Designing a helical minibinder against an archaeal PadR regulator

The target is a PadR family transcriptional regulator from a Thorarchaeota archaeon.

Target sequence: MISNELRKEFLTIIGKTYDHYGYPEYCGWVEGLLQLELGPWSQKSISERLTEIFPASKFPTSVPSINRALKILEEYGVVEKTGSRKTGYQYSSVTSSNLVSSMVQQLMMVNIEFINKLEFLAAKNKKNDIDLKRASTTQINMARQWNRALELLLESVSSDQGD

Starting binder: SVREVLEILQRELDRMAEFNRELKDRYYDDDDDDDDDDDDDDIREFIRLTDPFIRKSRGALDKLQFFLSLRD

Predicted starting complex, target first:
């Protein structure tokens, strides 16, 4: 049995990590909560539980803030959304056995989308701007190498889970 | 190992970020607001696409390392 003070400390650590990298601190609180406690979780029940753990914090634990956090977390493959608009959405963390794989796969998709955007911008180069052509070539090549490193990570994580 | 691959990912992301900083130093300090038909608009858009990607990728990597360390 873990007290709300210990839960607050754990969630705060995760939140500070998110804040350090430019995401709202409450993204980390939501993710941490879904890792620590069993569901079922709706946006409303997450908001209510986080308000209990962080009682002085009305704005970051509101339902609109939780909705925003869940969209970010779902984009990165950290949470799953199930259900429908008619039956109500429920949220859960990706299981620990699949968490790293899901996060890596989502990051690979983000990287591919980034490459596609840069290629599109480079194709607009009607003036044949040498600086734009060099910058896009350089960054796209780096992003492709980064993607190959992600593939290696995915293989390494899958091998460890097989143990 | 996973740790070795994570170090490679951090190094490559740092290289991408450094390249983007060099572009910002070269093109943003012109103090030019003309957005019409200017080649600099395409370079600035390139930079604007890269910054959010770097930020998201760093957050994702740090979170991976954090959760992996919790499992140790």
């Amino acid at each position: 049995m873990i007290s709300n003070e210990l839960r607050k400390e754990f969630l705060t650590i995760i939140g500070k990590t998110y804040d350090h990298y430019g995401y709202p601190e409450y993204c980390g609180w939501v993710e941490g909560l879904l890792q620590l406690e069993l569901g079922p979780w709706s946006q409303k029940s997450i908001s209510e539980r986080l308000t209990e753990i962080f009682p002085a914090s009305k704005f970051p634990t509101s339902v609109p803030s939780i909705n925003r956090a869940l969209k970010i977390l779902e984009e990165y493959g950290v949470v799953e959304k199930t259900g429908s608009r008619k039956t109500g959405y429920q949220y859960s963390s990706v299981t620990s056995s699949n968490l790293v794989s899901s996060m890596v796969q989502q990051l690979m998709m983000v990287n591919i989308e980034f490459i596609n955007k840069l290629e599109f911008l480079a194709a607009k180069n009607k003036k044949n701007d040498i600086d734009l052509k060099r910058a896009s070539t350089t960054q796209i090549n780096m992003a492709r190498q980064w993607n190959r490193a992600l593939e290696l990570l995915l293989e390494s994580v899958s091998s460890d889970q097989g143990d | 190992s996973v740790r070795e691959v994570l170090e490679i990912l951090q190094r490559e992301l740092d290289r991408m970020a450094e390249f983007n900083r060099e572009l910002k130093d070269r093109y943003y300090d012109d103090d030019d607001d003309d957005d019409d038909d200017d080649d600099d608009d395409d370079i600035r858009e390139f930079i604007r696409l890269t910054d959010p990607f770097i930020r998201k990728s760093r957050g994702a990597l740090d979170k991976l390392q954090f959760f992996l360390s919790l499992r140790d």

All structures and binding outcomes here are predictions, with no experiment behind them.

The 72-residue binder lays two helices across a largely helical surface. On the first, Val5, Leu6, Leu9 and Leu13 meet the target's Trp146 to Leu153 stretch, while Met16 and Phe19 lie near its Gln139. On the second, Phe46 and Phe53 cover the target's Leu118 and Phe114, and Leu64 reaches its Met103. Each mutant is compared with the parent, the best design so far. Changes are always in the binder, and the partners they touch are in the target.

1. Leu13Lys/Glu45Phe/Arg58Glu alters a first-helix contact with Trp146, a second-helix contact with Leu121, and an arginine with no lasting partner. Predicted binding is reduced, and no reliable complex emerges. Placing a charge against the tryptophan may be costly, though the three changes cannot be separated.

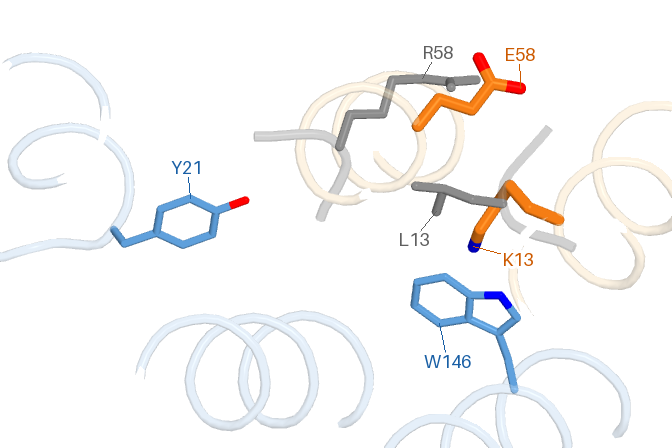
Leu13Lys and Arg58Glu with target Tyr21 and Trp146; old side chains are gray, new ones orange and target residues blue. Dashes in these pictures mark polar contacts in a single prediction; some don't hold up in repeat predictions, and the text doesn't count them.

2. Glu12Ala shortens a side chain lying against Trp146. Predicted binding is essentially unchanged, so the parent stays. Alanine only grazes the ring, suggesting that the glutamate's contact contributes little.

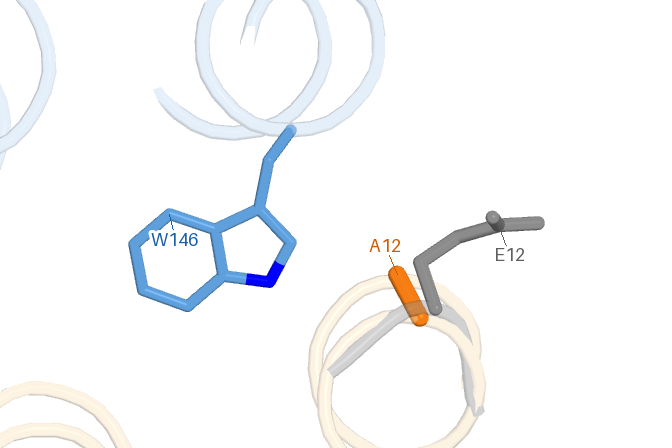
Glu12Ala beside target Trp146, with the old binder laid onto the new pose.

3. Leu9Glu replaces a leucine that packs against Trp146, Ala149 and Leu150 and hydrogen-bonds to Trp146 through its backbone. Predicted affinity decreases, and the binder's placement becomes uncertain. This nonpolar patch probably cannot compensate a carboxylate for the water it must shed.

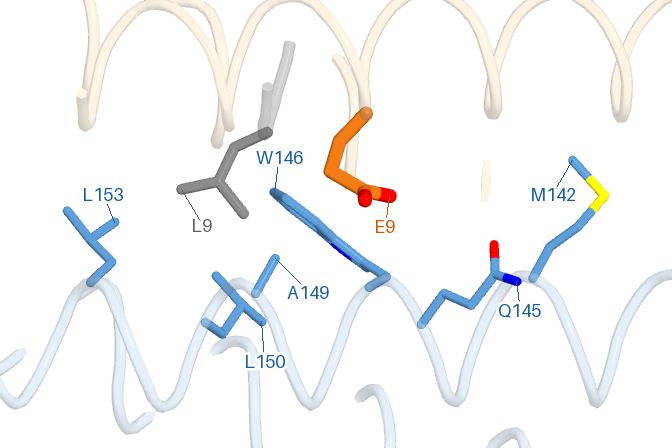
Leu9Glu among target Trp146, Ala149, Leu150 and Leu153.

4. Ile43Val/Arg55Pro/Phe66Leu changes three second-helix residues: Ile43 touches Leu132, Arg55 has no regular partner, and Phe66 rests on the target's Ile13 and Ile14. The mutant is predicted to diminish binding and yields no dependable pose. Proline is a plausible cause, since it cannot donate a helical backbone hydrogen bond.

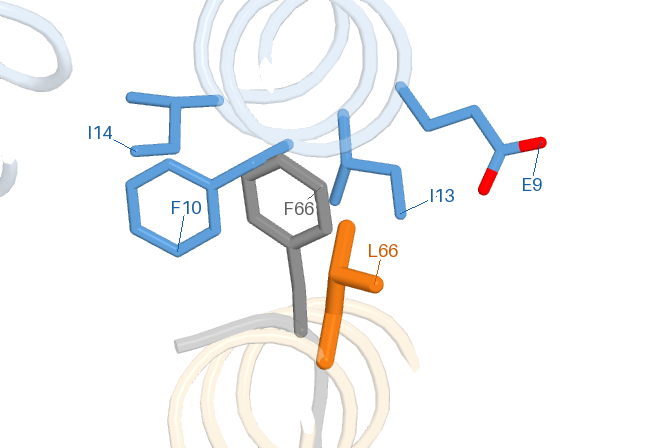
Phe66Leu near target Phe10, Ile13 and Ile14.

5. Leu13Tyr/Phe19His/Phe46Val alters Leu13 on Trp146, Phe19 on Ala135, Thr138, Gln139 and Met142, and Phe46, which stretches from Leu118 and Leu121 to Gln139. Predicted binding is reduced, with no trustworthy structure to inspect. Valine may be too short to fill the space of Phe46, but either other change could contribute.

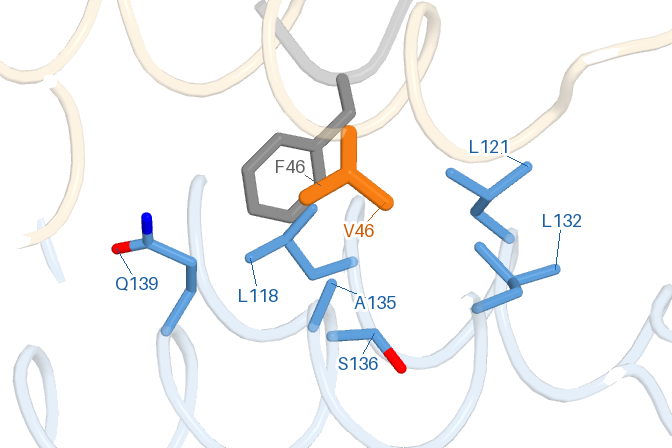
Phe46Val among target Leu118, Leu121, Ala135 and Gln139.

6. Leu64Ile swaps isomers at a second-helix site touching Val100, Met103 and Val104. Predicted affinity increases greatly, and this mutant becomes the parent. Isoleucine keeps Met103 and Val104 but loses Val100, while the binder's Phe67 leaves Glu31. Its branching may fit the surface better, although the contacts alone do not explain so large a gain.

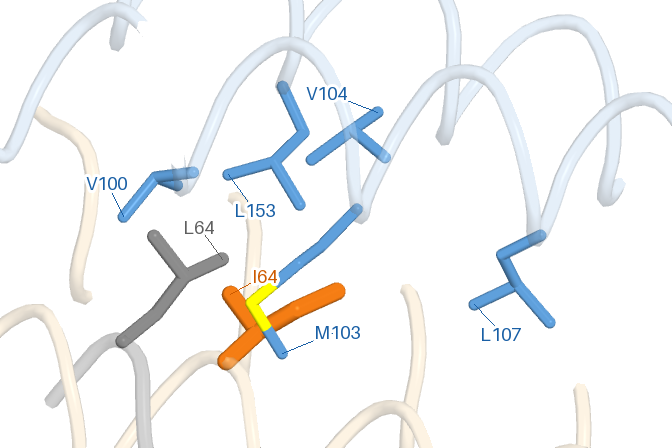
Leu64Ile beside target Val100, Met103 and Val104.

7. Asp42Glu/Ala60Glu/Phe66Asn changes residues that, in the new parent, touch Leu132, Leu107 and Thr17, respectively. Predicted binding holds about level, and the parent is kept. Both glutamates retain those partners, whereas Asn66 makes no lasting contact. The ring at 66 therefore seems dispensable.

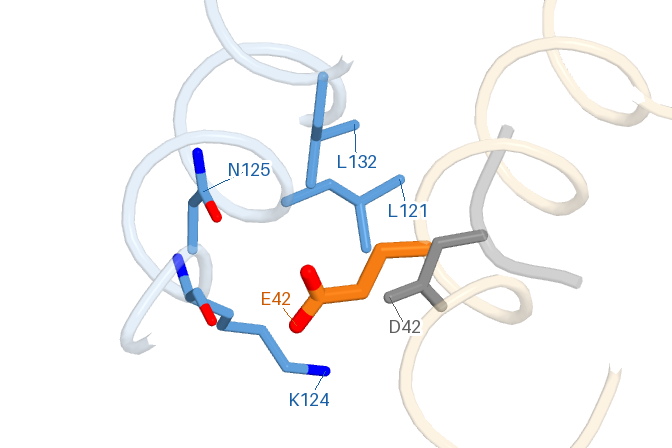
Asp42Glu near target Leu121, Lys124 and Leu132.

8. Met16Lys/Phe19Tyr/Phe67Asn replaces Met16 against Met142, Ala143 and Trp146, Phe19 around Thr138, and Phe67 against Tyr18, Leu99 and Met103. Predicted affinity barely moves, leaving the parent in place. Tyr19 preserves its partners, Lys16 loses Ala143, and Asn67 loses Tyr18. A new salt bridge from the binder's Lys63 to Glu31 may offset these losses.

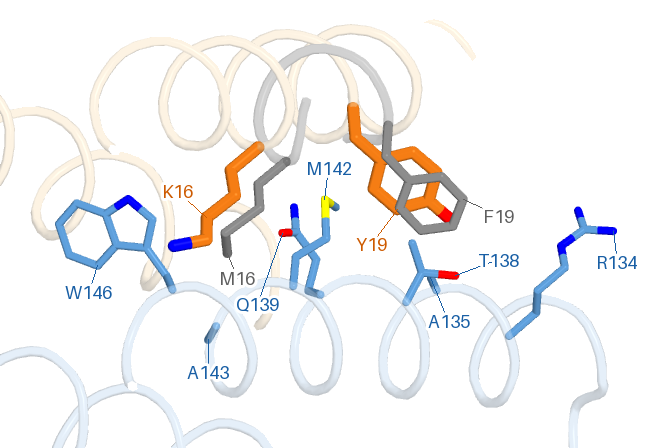
Phe19Tyr and Met16Lys along target Thr138, Gln139, Met142 and Trp146.

9. Leu6Ala/Glu12Asp/Arg15Lys alters the first helix, where Leu6 packs on Leu153, and Glu12 and Arg15 just brush Trp146 and Met142. Predicted affinity decreases sharply. Ala6 no longer reaches the target, and the binder's Val5 loses Leu152, though Asp12 settles against Trp146. Lost hydrophobic packing is a likelier cause than the two conservative swaps.

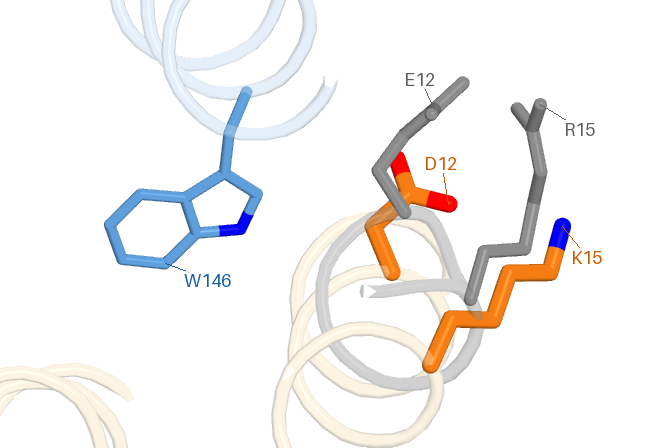
Glu12Asp and Arg15Lys, shown with target Trp146.

10. Val5Ala/Leu6Met/Ser57Ile changes Val5 on Leu152 and Leu153, Leu6 on Leu153, and the second helix's Ser57 on Trp146. The combination is predicted to diminish binding greatly. Ala5 loses Leu152, Met6 keeps Leu153, and Ile57 adds Leu107, while the binder's Phe53 loses Trp146. Thinner packing at 5 or crowding at 57 could be responsible.

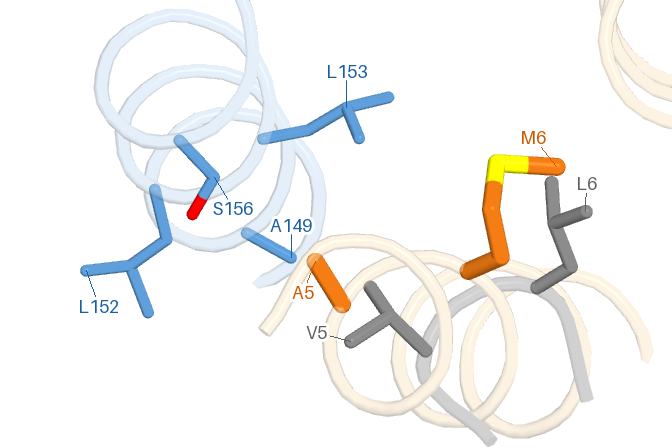
Val5Ala and Leu6Met beside target Leu152 and Leu153.

11. Leu6Lys/Phe53Leu/Leu61Arg replaces Leu6 on Leu153, Phe53 on Val110, Asn111, Phe114 and Trp146, and Leu61 on Leu107 and Trp146. Predicted binding is much reduced, and the model cannot place the binder with confidence. Two new charges at nonpolar contacts offer a likely reason, leaving the effect of Leu53 unknown.

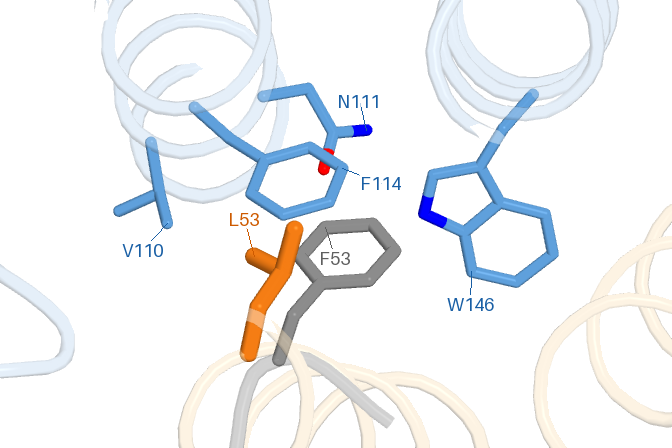
Phe53Leu among target Val110, Asn111, Phe114 and Trp146.

12. Leu49Ile/Gly59Val/Phe67His involves Leu49 on Lys117 and Leu118, a glycine without a steady partner, and Phe67 on Tyr18, Leu99 and Met103. Predicted binding is improved, and all three changes pass into the parent. Ile49 adds Phe114, Val59 reaches Tyr21 and Tyr76, and His67 gives up Tyr18. Extra nonpolar packing on aromatic rings plausibly helps, though no single change can be credited.

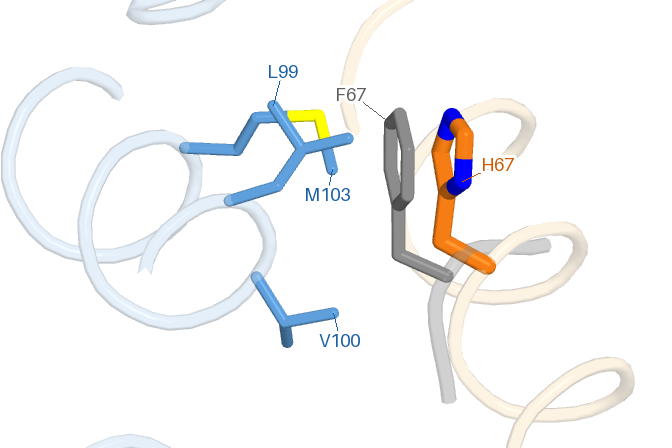
Phe67His near target Leu99, Val100 and Met103, with the old binder overlaid on the new pose.

13. Leu13Ile/Ala60Val/Leu68Phe alters Leu13 on Trp146, Ala60 on Tyr76 and Leu107, and Leu68 on Val100. Predicted affinity decreases steeply. All three keep their partners, but the binder's Ile64 loses Val104 and its His67 shifts from Met103 to Val100. The altered shapes may unseat this end of the second helix, though which one matters is unclear.

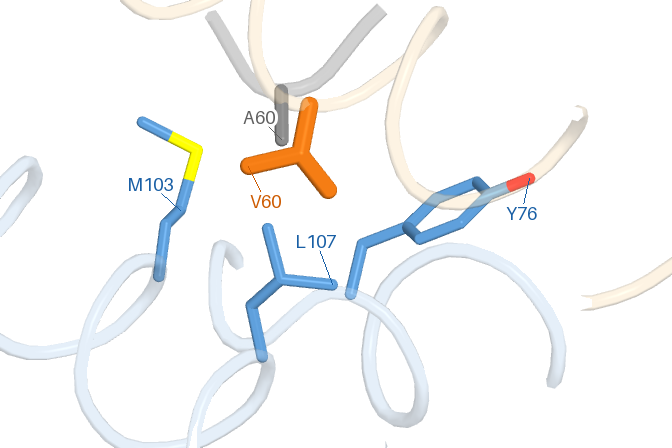
Ala60Val among target Tyr76, Met103 and Leu107.

14. Arg15Glu/Thr50Val/Asp62Asn changes Arg15 on Met142, Thr50 on Phe114 and Leu118, and Asp62, which hydrogen-bonds to Tyr21. Predicted binding is about the same, so none is retained. Glu15 scarcely reaches Met142, Val50 trades Leu118 for Gln139, and Asn62 loses its hold. These contacts may be minor, or their effects may cancel.

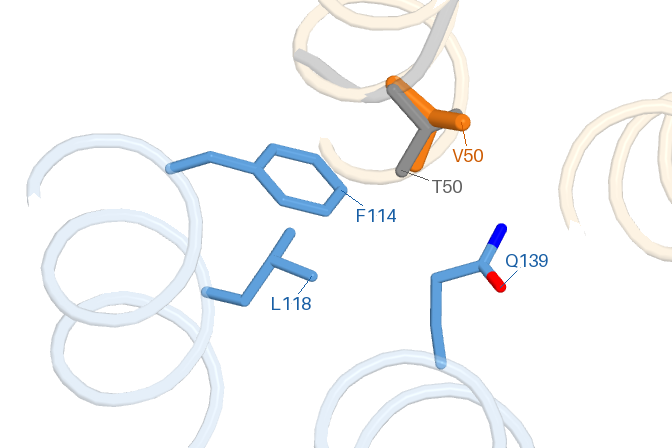
Thr50Val beside target Phe114, Leu118 and Gln139.

15. Phe53His puts a smaller, polar ring where phenylalanine meets Val110, Asn111, Phe114 and Trp146. Predicted affinity is effectively unchanged, and the parent stands. Histidine loses Trp146 but keeps the others and hydrogen-bonds to Asn111, which may repay the lost packing.

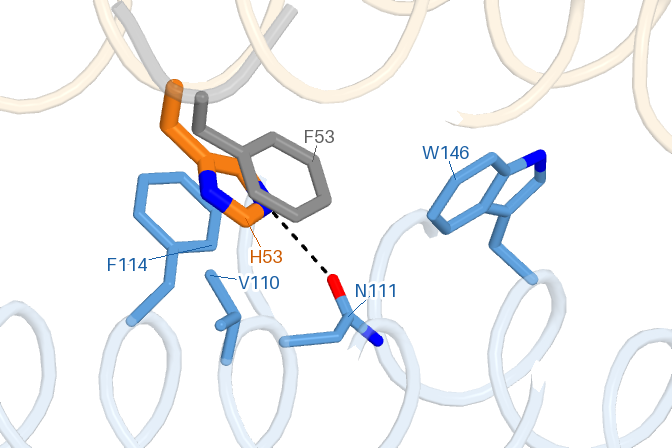
Phe53His among target Val110, Asn111, Phe114 and Trp146.

16. Phe19Asp/Phe46Tyr/Val59Gly alters Phe19 on Ala135, Thr138 and Gln139, Phe46 in its broad site between Leu118 and Gln139, and Val59 on Tyr21 and Tyr76. The parent remains, as predicted binding hardly differs. Asp19 disengages and Gly59 only skims the tyrosines, while Tyr46 keeps every partner except Ser136. Bulk at 19 and 59 appears optional, at least in this combination.

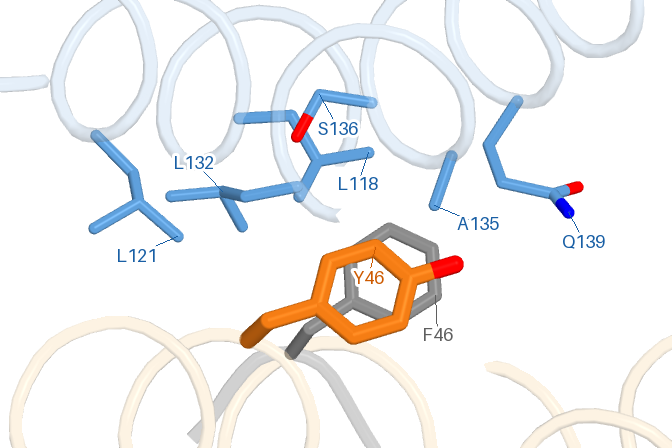
Phe46Tyr among target Leu118, Leu121, Leu132, Ala135 and Gln139.

17. Thr50Val/Lys63Leu/Gln65Glu changes Thr50 on Phe114 and Leu118, a glutamine with no regular contact, and Lys63, which packs on Tyr18 and Met103, hydrogen-bonds to Tyr18 and forms a salt bridge with Glu31. The mutant is predicted to boost binding and becomes the parent. Leu63 nestles among Tyr18, Tyr21 and Tyr76, Val50 again exchanges Leu118 for Gln139, and Glu65 stays unpartnered. Leucine may suit the tyrosine cluster better than lysine does, although it was not tested alone.

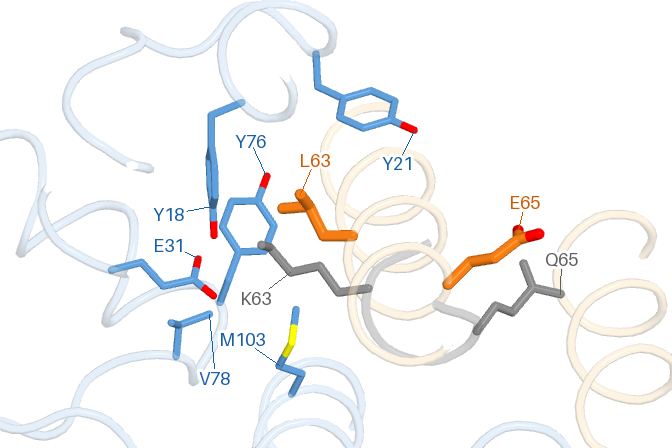
Lys63Leu and Gln65Glu, shown with target Tyr18, Tyr21, Glu31 and Tyr76.

Mutant 17 is the best design overall, with a confidently modelled interface and far better predicted binding than the start. It carries Leu49Ile/Thr50Val/Gly59Val/Lys63Leu/Leu64Ile/Gln65Glu/Phe67His, all on the second helix.

Final binder: SVREVLEILQRELDRMAEFNRELKDRYYDDDDDDDDDDDDDDIREFIRIVDPFIRKSRVALDLIEFHLSLRD

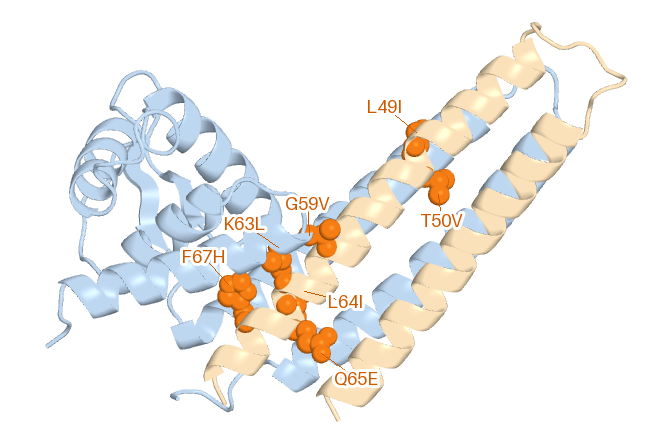
The final complex, with the target pale blue, the binder pale orange and side chains that differ from the start as orange spheres.

The predictions favor a long, closely fitted nonpolar face. On the binder's first helix, they favor Leu9 against the target's Trp146 and Leu150 and, on evidence from combined changes, keeping Val5, Leu6 and Leu13. On the second, the clearest preference is isoleucine at 64, against the target's Met103 and Val104. Rings serve at binder positions 46 (phenylalanine or tyrosine) and 53 (phenylalanine or histidine). Aliphatic side chains at 49 and 50, beside the target's Phe114, and at 59 and 63, among its tyrosines, accompany predicted gains. Binder positions 12, 19, 66 and 67 appear more forgiving.

The predictions argue against a negative charge at binder position 9. Less directly, they warn against charges at 6, 13 and 61, shrinking 5, 6 or 46, proline within a helix, and adding bulk at 60 and 68 together.